Scientist: The target is a bacterial acyl-CoA thioesterase: MTELMLPNDANTLGNVLGGKVLHLVDIAAALAAHRHCRRQVVTASMDRVDFHHPVKIGQVMTLRASVNFVSRTSMEVGVKVLAENLMTGETRHTASAYATFVALDDLGHPTPVPPLEPVTDDDRRRMEEGQARRELRMAEIRRKKDRQSGSGRTESAR

The starting design is a 70-residue minibinder: QPLKRRRPEIVTSKFPFEAEDGKEEPRASYVYIELEPDEDEDEEEDKKDIARYARRLLPDTEVTVVFKNQ

This is the structural model for those sequences.
């Protein structure tokens, strides 16, 4: 039950392990999703996790999370991870992630979330990009489902 | 009545705790959560709710919630 960062989790090169970064990403994203819908949220997927630079022990890690777009019961949250070297003041963009959450009612069933209204052009761009990411994800899910279906789908043998 | 929301933005920072010699148990990192103000929300309730939710996810971590520009 405890996910404490222990010395042996980062002791080889002084790097924070990628699993620890992903845990913090999930938490930051869950907070943004919860704030949007005020419901319990569960992680449905974590997409597009790109590690550009390692995060080192002693650096300040900042996670910027925002809801990019919503569908009926789900929300996509984008997270940007920054690491600052306290000795030099240098800040690096170390990771980016997109996570999809589903809002749950008190019975644990998916429940509608409030619509997201963009205010700025940047909001609209993020919404369009998030919708595009979802479309690609859904298309891949359908392609894999078609390939894995063994029950009479002979016309889709490719 | 239609529910409209501005895009929420949450900024969190964490200082990884470094346990040098194992003299005592590692302590949870501090977490600062900066919220973009939402004019449609009561600020005190917004902050309290986020703090409560964050503490559920990070039970051994000290959590501070503030609004940007405050």
């Amino acid at each position: 039950m405890t996910e404490l960062m222990l010395p042996n989790d980062a002791n080889t090169l002084g790097n924070v392990l990628g699993g620890k970064v992903l845990h913090l990403v999930d938490i930051a994203a869950a907070l943004a999703a919860h704030r949007h819908c005020r419901r319990q949220v569960v992680t449905a997927s974590m997409d597009r996790v790109d590690f550009h630079h390692p995060v080192k022990i002693g650096q300040v890690m900042t996670l910027r999370a925002s809801v990019n777009f919503v569908s009926r019961t789900s929300m996509e949250v984008g997270v940007k991870v920054l690491a600052e070297n306290l000795m030099t003041g240098e800040t690096r963009h170390t990771a980016s992630a997109y996570a999809t959450f589903v809002a749950l009612d008190d019975l644990g069933h998916p429940t509608p979330v409030p619509p997201l209204e963009p205010v700025t052009d940047d909001d609209r761009r993020r919404m369009e990009e998030g919708q595009a990411r979802r479309e690609l994800r859904m298309a891949e899910i359908r392609r894999k489902k078609d390939r894995q279906s063994g029950s009479g789908r002979t016309e889709s043998a490719r | 009545q239609p529910l409209k929301r501005r895009r929420p933005e949450i900024v969190t920072s964490k200082f990884p705790f470094e346990a040098e010699d194992g003299k005592e148990e590692p302590r949870a990192s501090y977490v600062y959560i900066e919220l973009e103000p939402d004019e449609d929300e009561d600020e005190e309730e917004d902050k309290k709710d986020i703090a409560r939710y964050a503490r559920r996810l990070l039970p051994d971590t000290e959590v501070t919630v503030v609004f940007k520009n405050q």

Where does it sit?

Colleague: Every structure and binding outcome here is computed, with nothing measured experimentally. The binder's first strand pairs with the target strand from Met61 to Ala65, and its helix covers target Ile27, Leu31, His34 and Arg35. Its acidic residues meet target Arg35 and Arg38, while its N-terminal loop reaches target Glu117 and Asp123.

Scientist: Would Arg7 to Asp with Ile50 to Tyr be a step backward for this binder?

Colleague: Yes, predicted binding worsens sharply. Loop residue Arg7 forms a salt bridge with target Asp123, whereas Asp, with the opposite charge, finds no lasting partner. In the helix, Tyr50 adds hydrogen bonds around target Arg35, where Ile only packs, but the binder adopts a different pose.

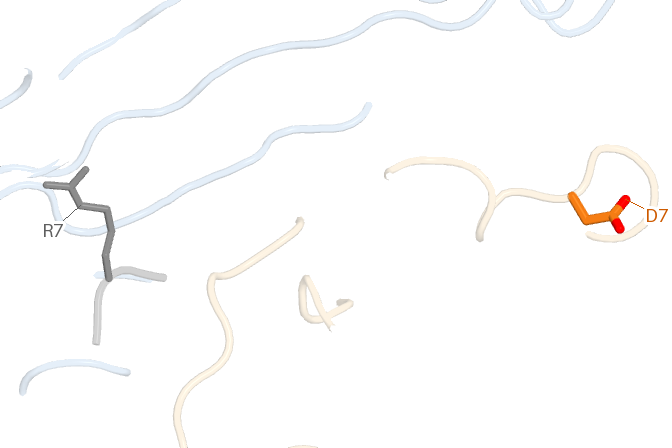
Arg7 to Asp, old side chain gray and new orange; target residues, blue in close-ups, are too distant to appear. Here and below, any dashes link polar atoms that lie close in one sampled model; only those that persist from model to model count as bonds in the text.

Scientist: If you tried Pro8 to Lys with Tyr53 to Met, what would you anticipate?

Colleague: A large decline in predicted binding. Loop residue Pro8 rests against target Arg35, His36 and Val67, while helix residue Tyr53 covers target Leu31 and hydrogen-bonds to the Val41 backbone. Met lacks that hydroxyl, but the variant cannot be placed reliably, so its contacts are unknown.

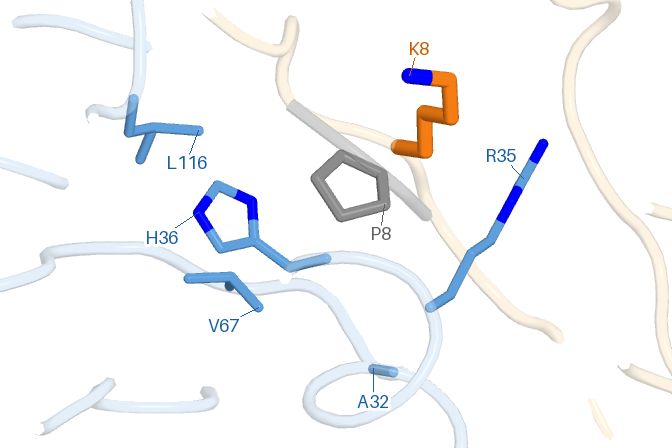
Pro8 to Lys, with target Arg35, His36 and Val67.

Scientist: What does Arg5 to Leu with Ala54 to Arg do to binding?

Colleague: It is predicted to weaken it greatly. Arg5 originally bonds to target Glu117 through the backbone, and helix residue Ala54 sits against target Leu31. A long, charged Arg may fit poorly there, though no dependable pose emerges to check this.

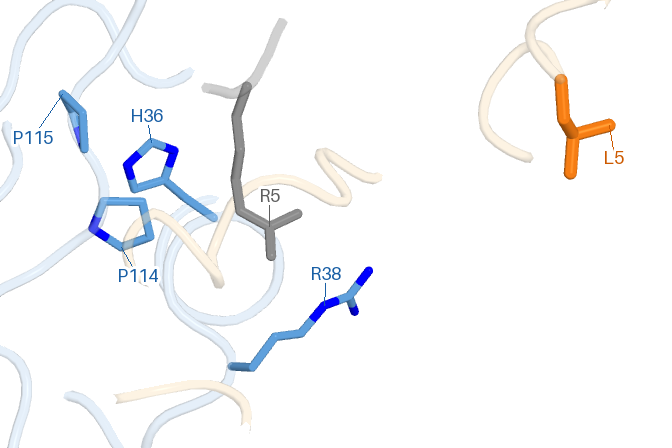
Arg5 to Leu, overlaid on the earlier pose beside target His36, Arg38 and Pro115.

Scientist: Would Arg7 to Tyr with Phe15 to Met be a step backward?

Colleague: Yes, modelled binding worsens. Tyr7 still lies against target Ser66 and Val67, but cannot make the salt bridge to Asp123. In the first strand, Met15 loses Phe's faint contact with target Val60.

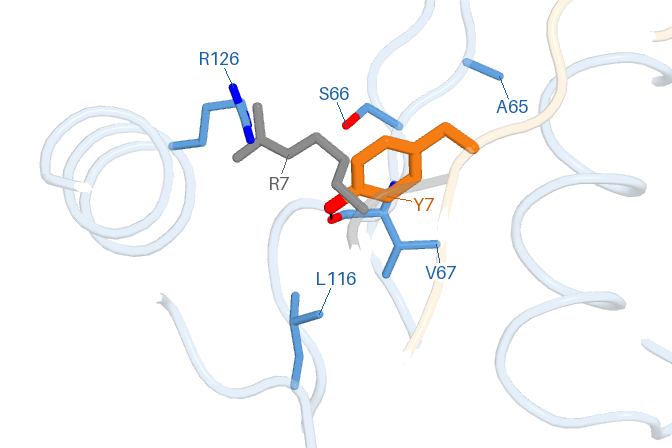
Arg7 to Tyr, with target Ala65, Ser66 and Val67.

Scientist: What would you anticipate from Pro8 to Ile with Ala54 to Val?

Colleague: Essentially no change in predicted binding. The pose shifts, and Ile8 takes up the starting role of binder Ile10, against target Leu31, Ala32 and Ala65. Val54, like Ala, touches target Leu31. New backbone bonds from binder Leu3 may offset the loss of Arg7's salt bridge.

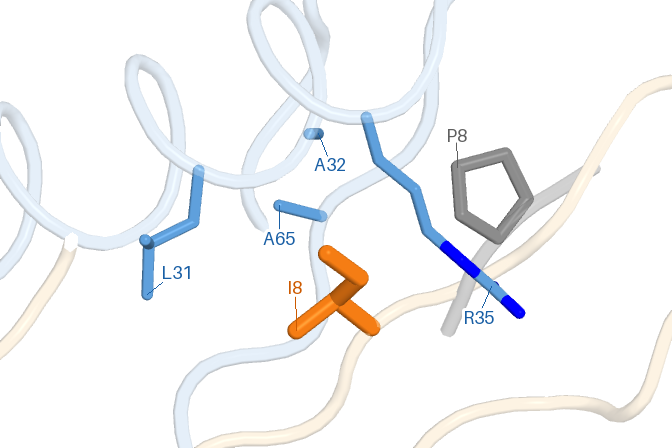
Pro8 to Ile, with target Leu31, Ala32, Arg35 and Ala65.

Scientist: What do Arg5 to Lys and Arg7 to Lys do together?

Colleague: They greatly weaken computed binding. Both loop positions lose their hold, including on target Glu117 and Asp123. The pose shifts, and binder Thr12 loses its backbone bond to target Leu63. Positive charge alone apparently cannot preserve this arrangement.

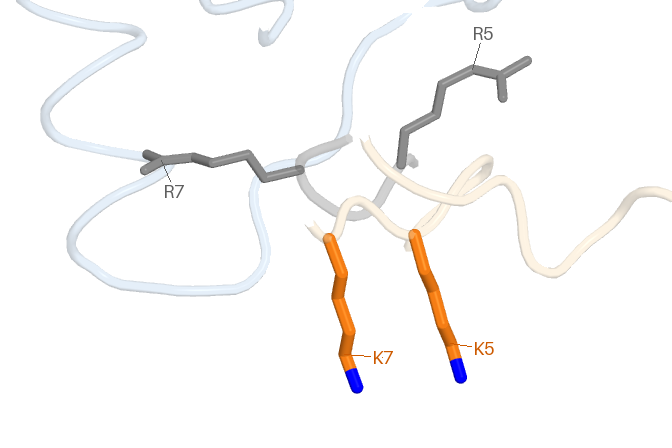
Arg5 to Lys and Arg7 to Lys, with no target residue near enough to draw.

Scientist: Would Arg7 to Asp with Leu35 to Tyr set the binder back?

Colleague: Yes, by a wide margin in the prediction. Asp7 again has no stable contact, while Tyr35, in the second strand, leans on target Arg35 as Leu does. The binder shifts, again losing the backbone bond to target Leu63.

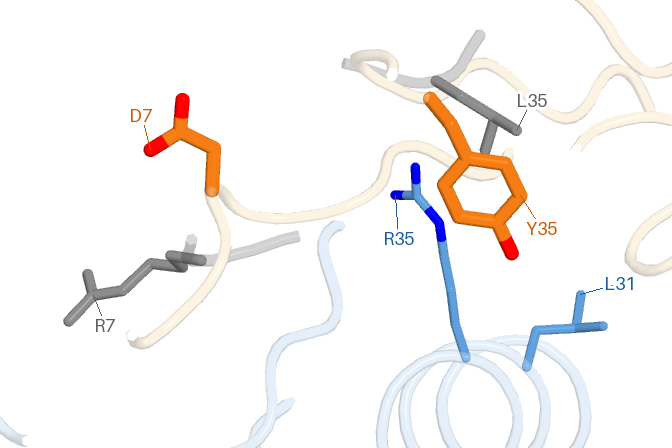
Arg7 to Asp and Leu35 to Tyr, with target Leu31 and Arg35.

Scientist: What would you expect from Phe15 to His with Pro26 to Met?

Colleague: About the same predicted binding. Position 15 trades a glancing contact with target Val60 for one with Leu4, and loop position 26 has no persistent contact either way. Neither seems to contribute much in this pose.

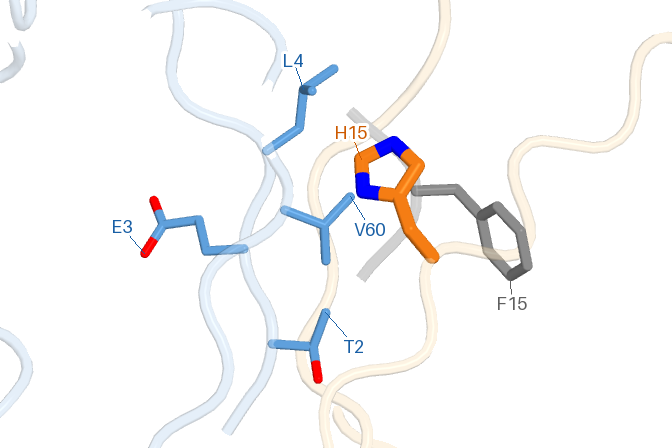
Phe15 to His, with target Leu4 and Val60.

Scientist: What does Arg5 to Lys with Glu36 to Leu do?

Colleague: Nothing notable; modelled binding holds steady. Lys5 only brushes target Glu117, losing the backbone bond. Loop position 36 bonds to target Arg35 through its own backbone, which Leu supplies just as Glu does.

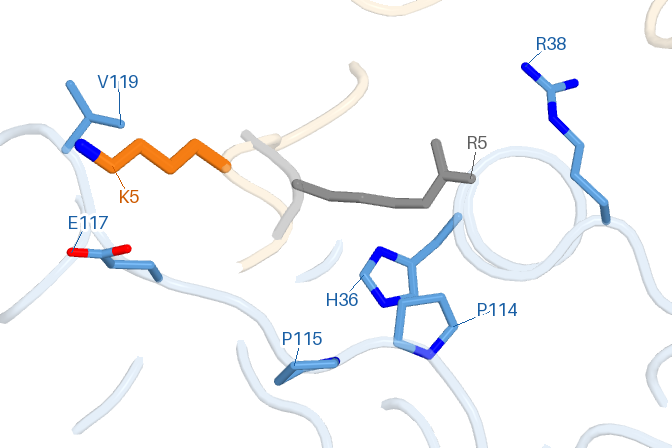
Arg5 to Lys, with target Glu117 and Val119.

Scientist: Would Glu36 to Tyr with Tyr53 to Leu be a step backward?

Colleague: Yes, predicted binding falls steeply. Tyr36 loses the bond to target Arg35, and the pose shifts. Leu53 still covers target Leu31 and His34 but misses Gln40 and Val41. Tyr's reach and hydroxyl may matter at 53, although either replacement could be responsible.

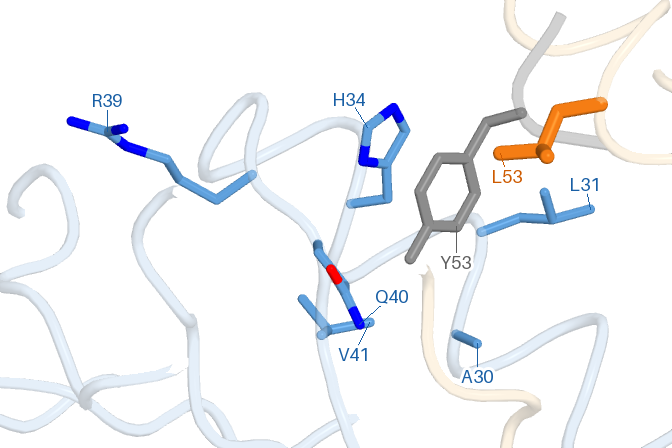
Tyr53 to Leu, with target Leu31, His34, Gln40 and Val41.

Scientist: If you tried Ser13 to Leu with Lys14 to Thr, what would you anticipate?

Colleague: An improvement in predicted binding. In the first strand, Ser13 only grazes the target, whereas Leu13 nestles against target Ala28 and Leu31 and forms a backbone bond with Leu63. Thr14 gives up Lys's backbone bond to target Met61. The strand appears to slide by one residue, plausibly letting Leu cover a hydrophobic patch, and binder Arg7 loses its salt bridge. Both replacements carry forward in the best design so far.

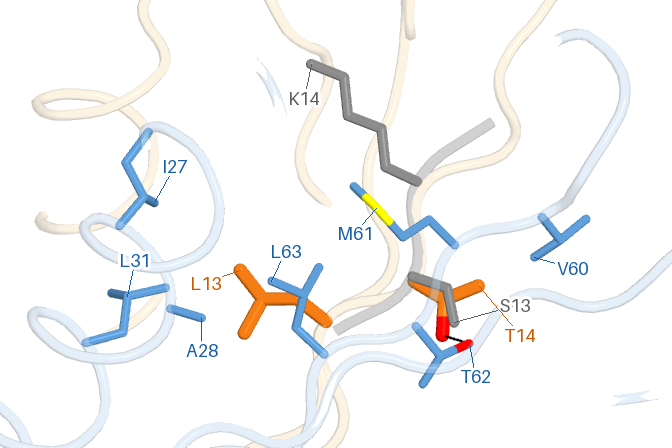
Ser13 to Leu and Lys14 to Thr, with target Ala28, Leu31, Met61 and Leu63.

Scientist: On that design, what does Arg6 to Met with Leu35 to Gln do?

Colleague: It weakens predicted binding severely. Loop residue Arg6 now hydrogen-bonds to the backbone of target Arg35 and His36; Met's side chain cannot, and settles near target Leu116 and Pro118. Binder Gln35 also loses most of Leu's contact with target Arg35.

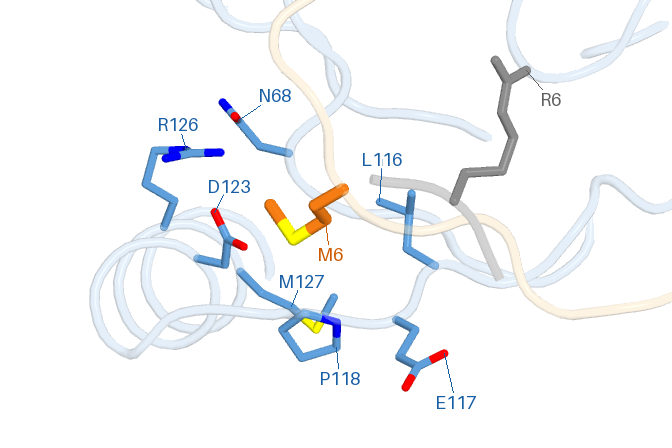
Arg6 to Met, with target Leu116, Glu117, Pro118 and Asp123.

Scientist: Would Pro16 to Val with Phe17 to Leu be a step backward?

Colleague: No, a predicted step forward. Just past the first strand, Val16 fits against target Gly58, Gln59 and Val60, a stretch Pro hardly reaches. Leu17 touches less than Phe but retains target Lys20, Leu24 and the backbone bond to Gly58. Binder Phe15 gains packing against target Met61. Removing proline's constraint may help the loop settle, though the effects are not separated. Both replacements join the best design so far.

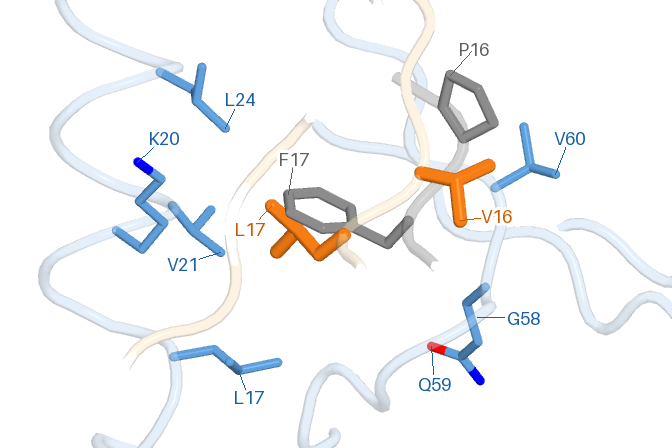
Pro16 to Val and Phe17 to Leu, with target Lys20, Leu24 and Gly58 through Val60.

Scientist: What would you anticipate from Glu9 to Leu with Phe67 to Ile?

Colleague: Essentially unchanged computed binding. Loop position 9 loses its salt bridge to target Arg35, and position 67, in the third strand, loses a marginal contact with the same residue. That bridge seems dispensable.

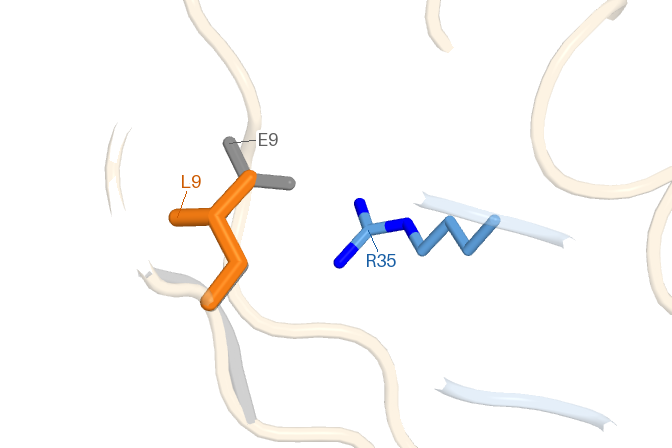
Glu9 to Leu, with target Arg35.

Scientist: What does Asp46 to Tyr with Leu58 to Gln do?

Colleague: It weakens modelled binding. Helix residue Asp46 forms salt bridges with target Arg35 and Arg38, while neutral Tyr packs and hydrogen-bonds only with Arg38. Loop residue Gln58 gains a hydrogen bond to target His23, but puts a polar group by hydrophobic Ile27, which Leu may suit better.

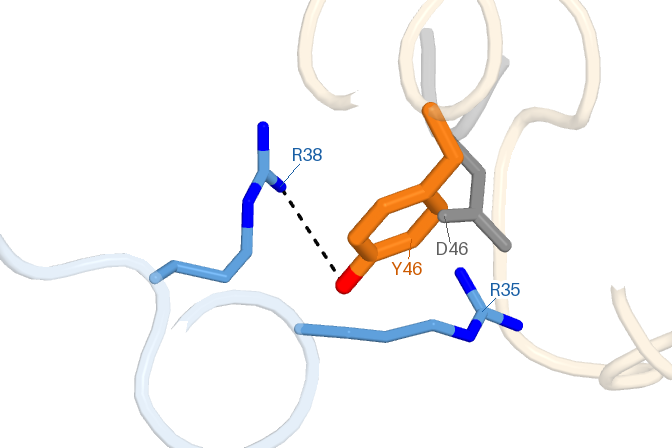
Asp46 to Tyr, with target Arg35 and Arg38.

Scientist: Would Glu9 to Arg with Asp46 to Thr set things back?

Colleague: No, the prediction is more like standing still. Both positions lose their salt bridges: Arg9 faces the like charges of target Arg35 and Arg38, and Thr46 hydrogen-bonds to Arg38. New bridges from binder Glu41 and Arg5 may compensate. Losing Asp46's charge therefore need not explain the previous decline.

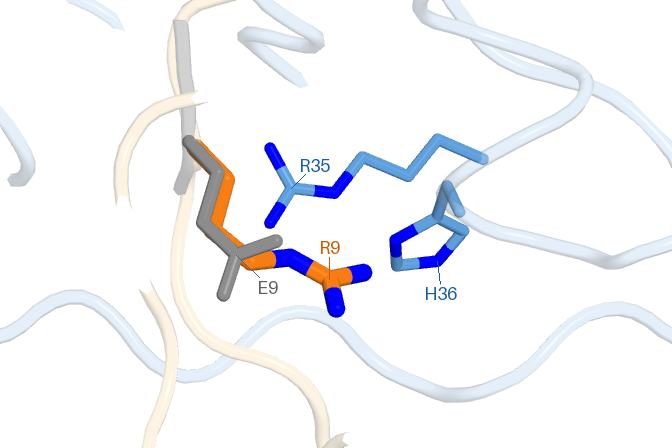
Glu9 to Arg, with target Arg35 and His36.

Scientist: What would you expect from Ile10 to Glu with Glu43 to Pro?

Colleague: No real change in predicted binding. Just before the first strand, Glu10 keeps Ile's packing against target Arg64 and adds a salt bridge, perhaps worth little in competition with water. Helix position 43 has no regular target contact with either residue.

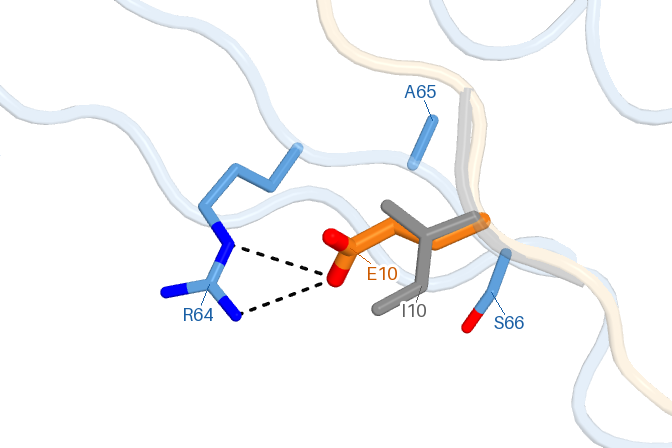
Ile10 to Glu, with target Arg64, Ala65 and Ser66.

Scientist: What does Arg5 to Met with Leu35 to Glu do?

Colleague: It greatly weakens predicted binding. Met5 keeps Arg's packing against target Pro115 and Glu117, and binder Glu35 adds a salt bridge while staying against target Arg35. Binder Phe15 and Val16 lose some packing, but that also happens in variants that hold steady, so the contacts leave this result unexplained.

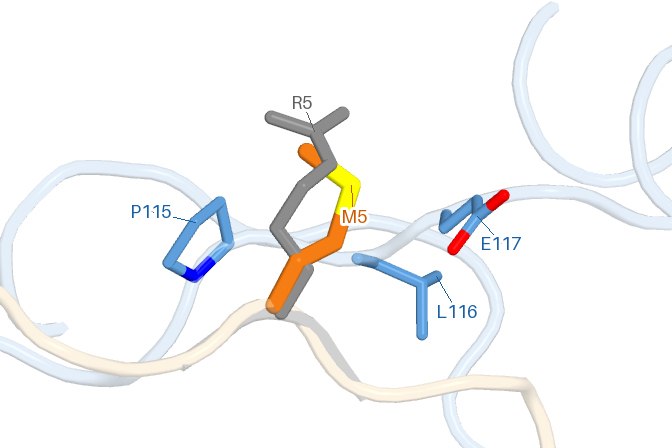
Arg5 to Met, with target Pro115, Leu116 and Glu117.

Scientist: Which design comes out best overall?

Colleague: The one combining Ser13 to Leu, Lys14 to Thr, Pro16 to Val and Phe17 to Leu, with a confidently modelled interface and better predicted binding than the start: QPLKRRRPEIVTLTFVLEAEDGKEEPRASYVYIELEPDEDEDEEEDKKDIARYARRLLPDTEVTVVFKNQ

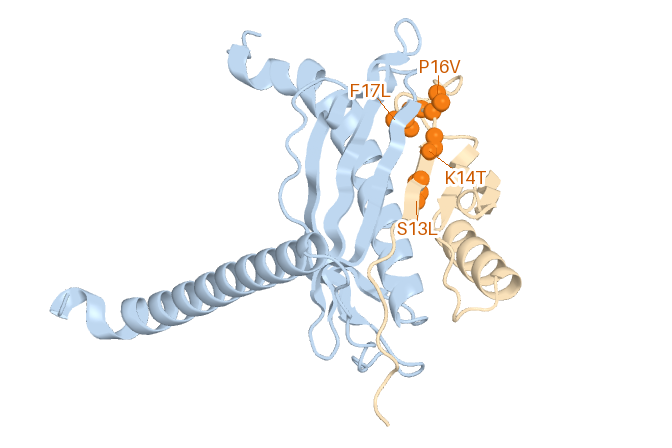
The final complex, with the target pale blue, the binder pale orange and side chains that differ from the start as orange spheres.

Scientist: So what does this target want from a binder?

Colleague: The predictions favor a strand and adjoining loop whose backbone pairs with target Gly58, Met61, Leu63 and Ala65. Hydrophobic side chains suit it: binder Val11, Leu13, Phe15 and Leu17 cover the target helix from Leu24 to Ala32, while binder Val16 lies along target Gly58 to Val60.

In the binder's helix, they favor keeping Tyr53 for its packing and hydrogen bond, and a small nonpolar residue at 54. In its N-terminal loop, Arg6 supplies hydrogen bonds to the target backbone, while Arg7 appears important in the starting pose.

They argue against replacing binder Arg6, Arg7, Leu35 or Tyr53, since every variant doing so fares worse, though always with a second replacement present. Acidic residues complement target Arg35 and Arg38, but some are expendable, and an added salt bridge is no assurance of better predicted binding.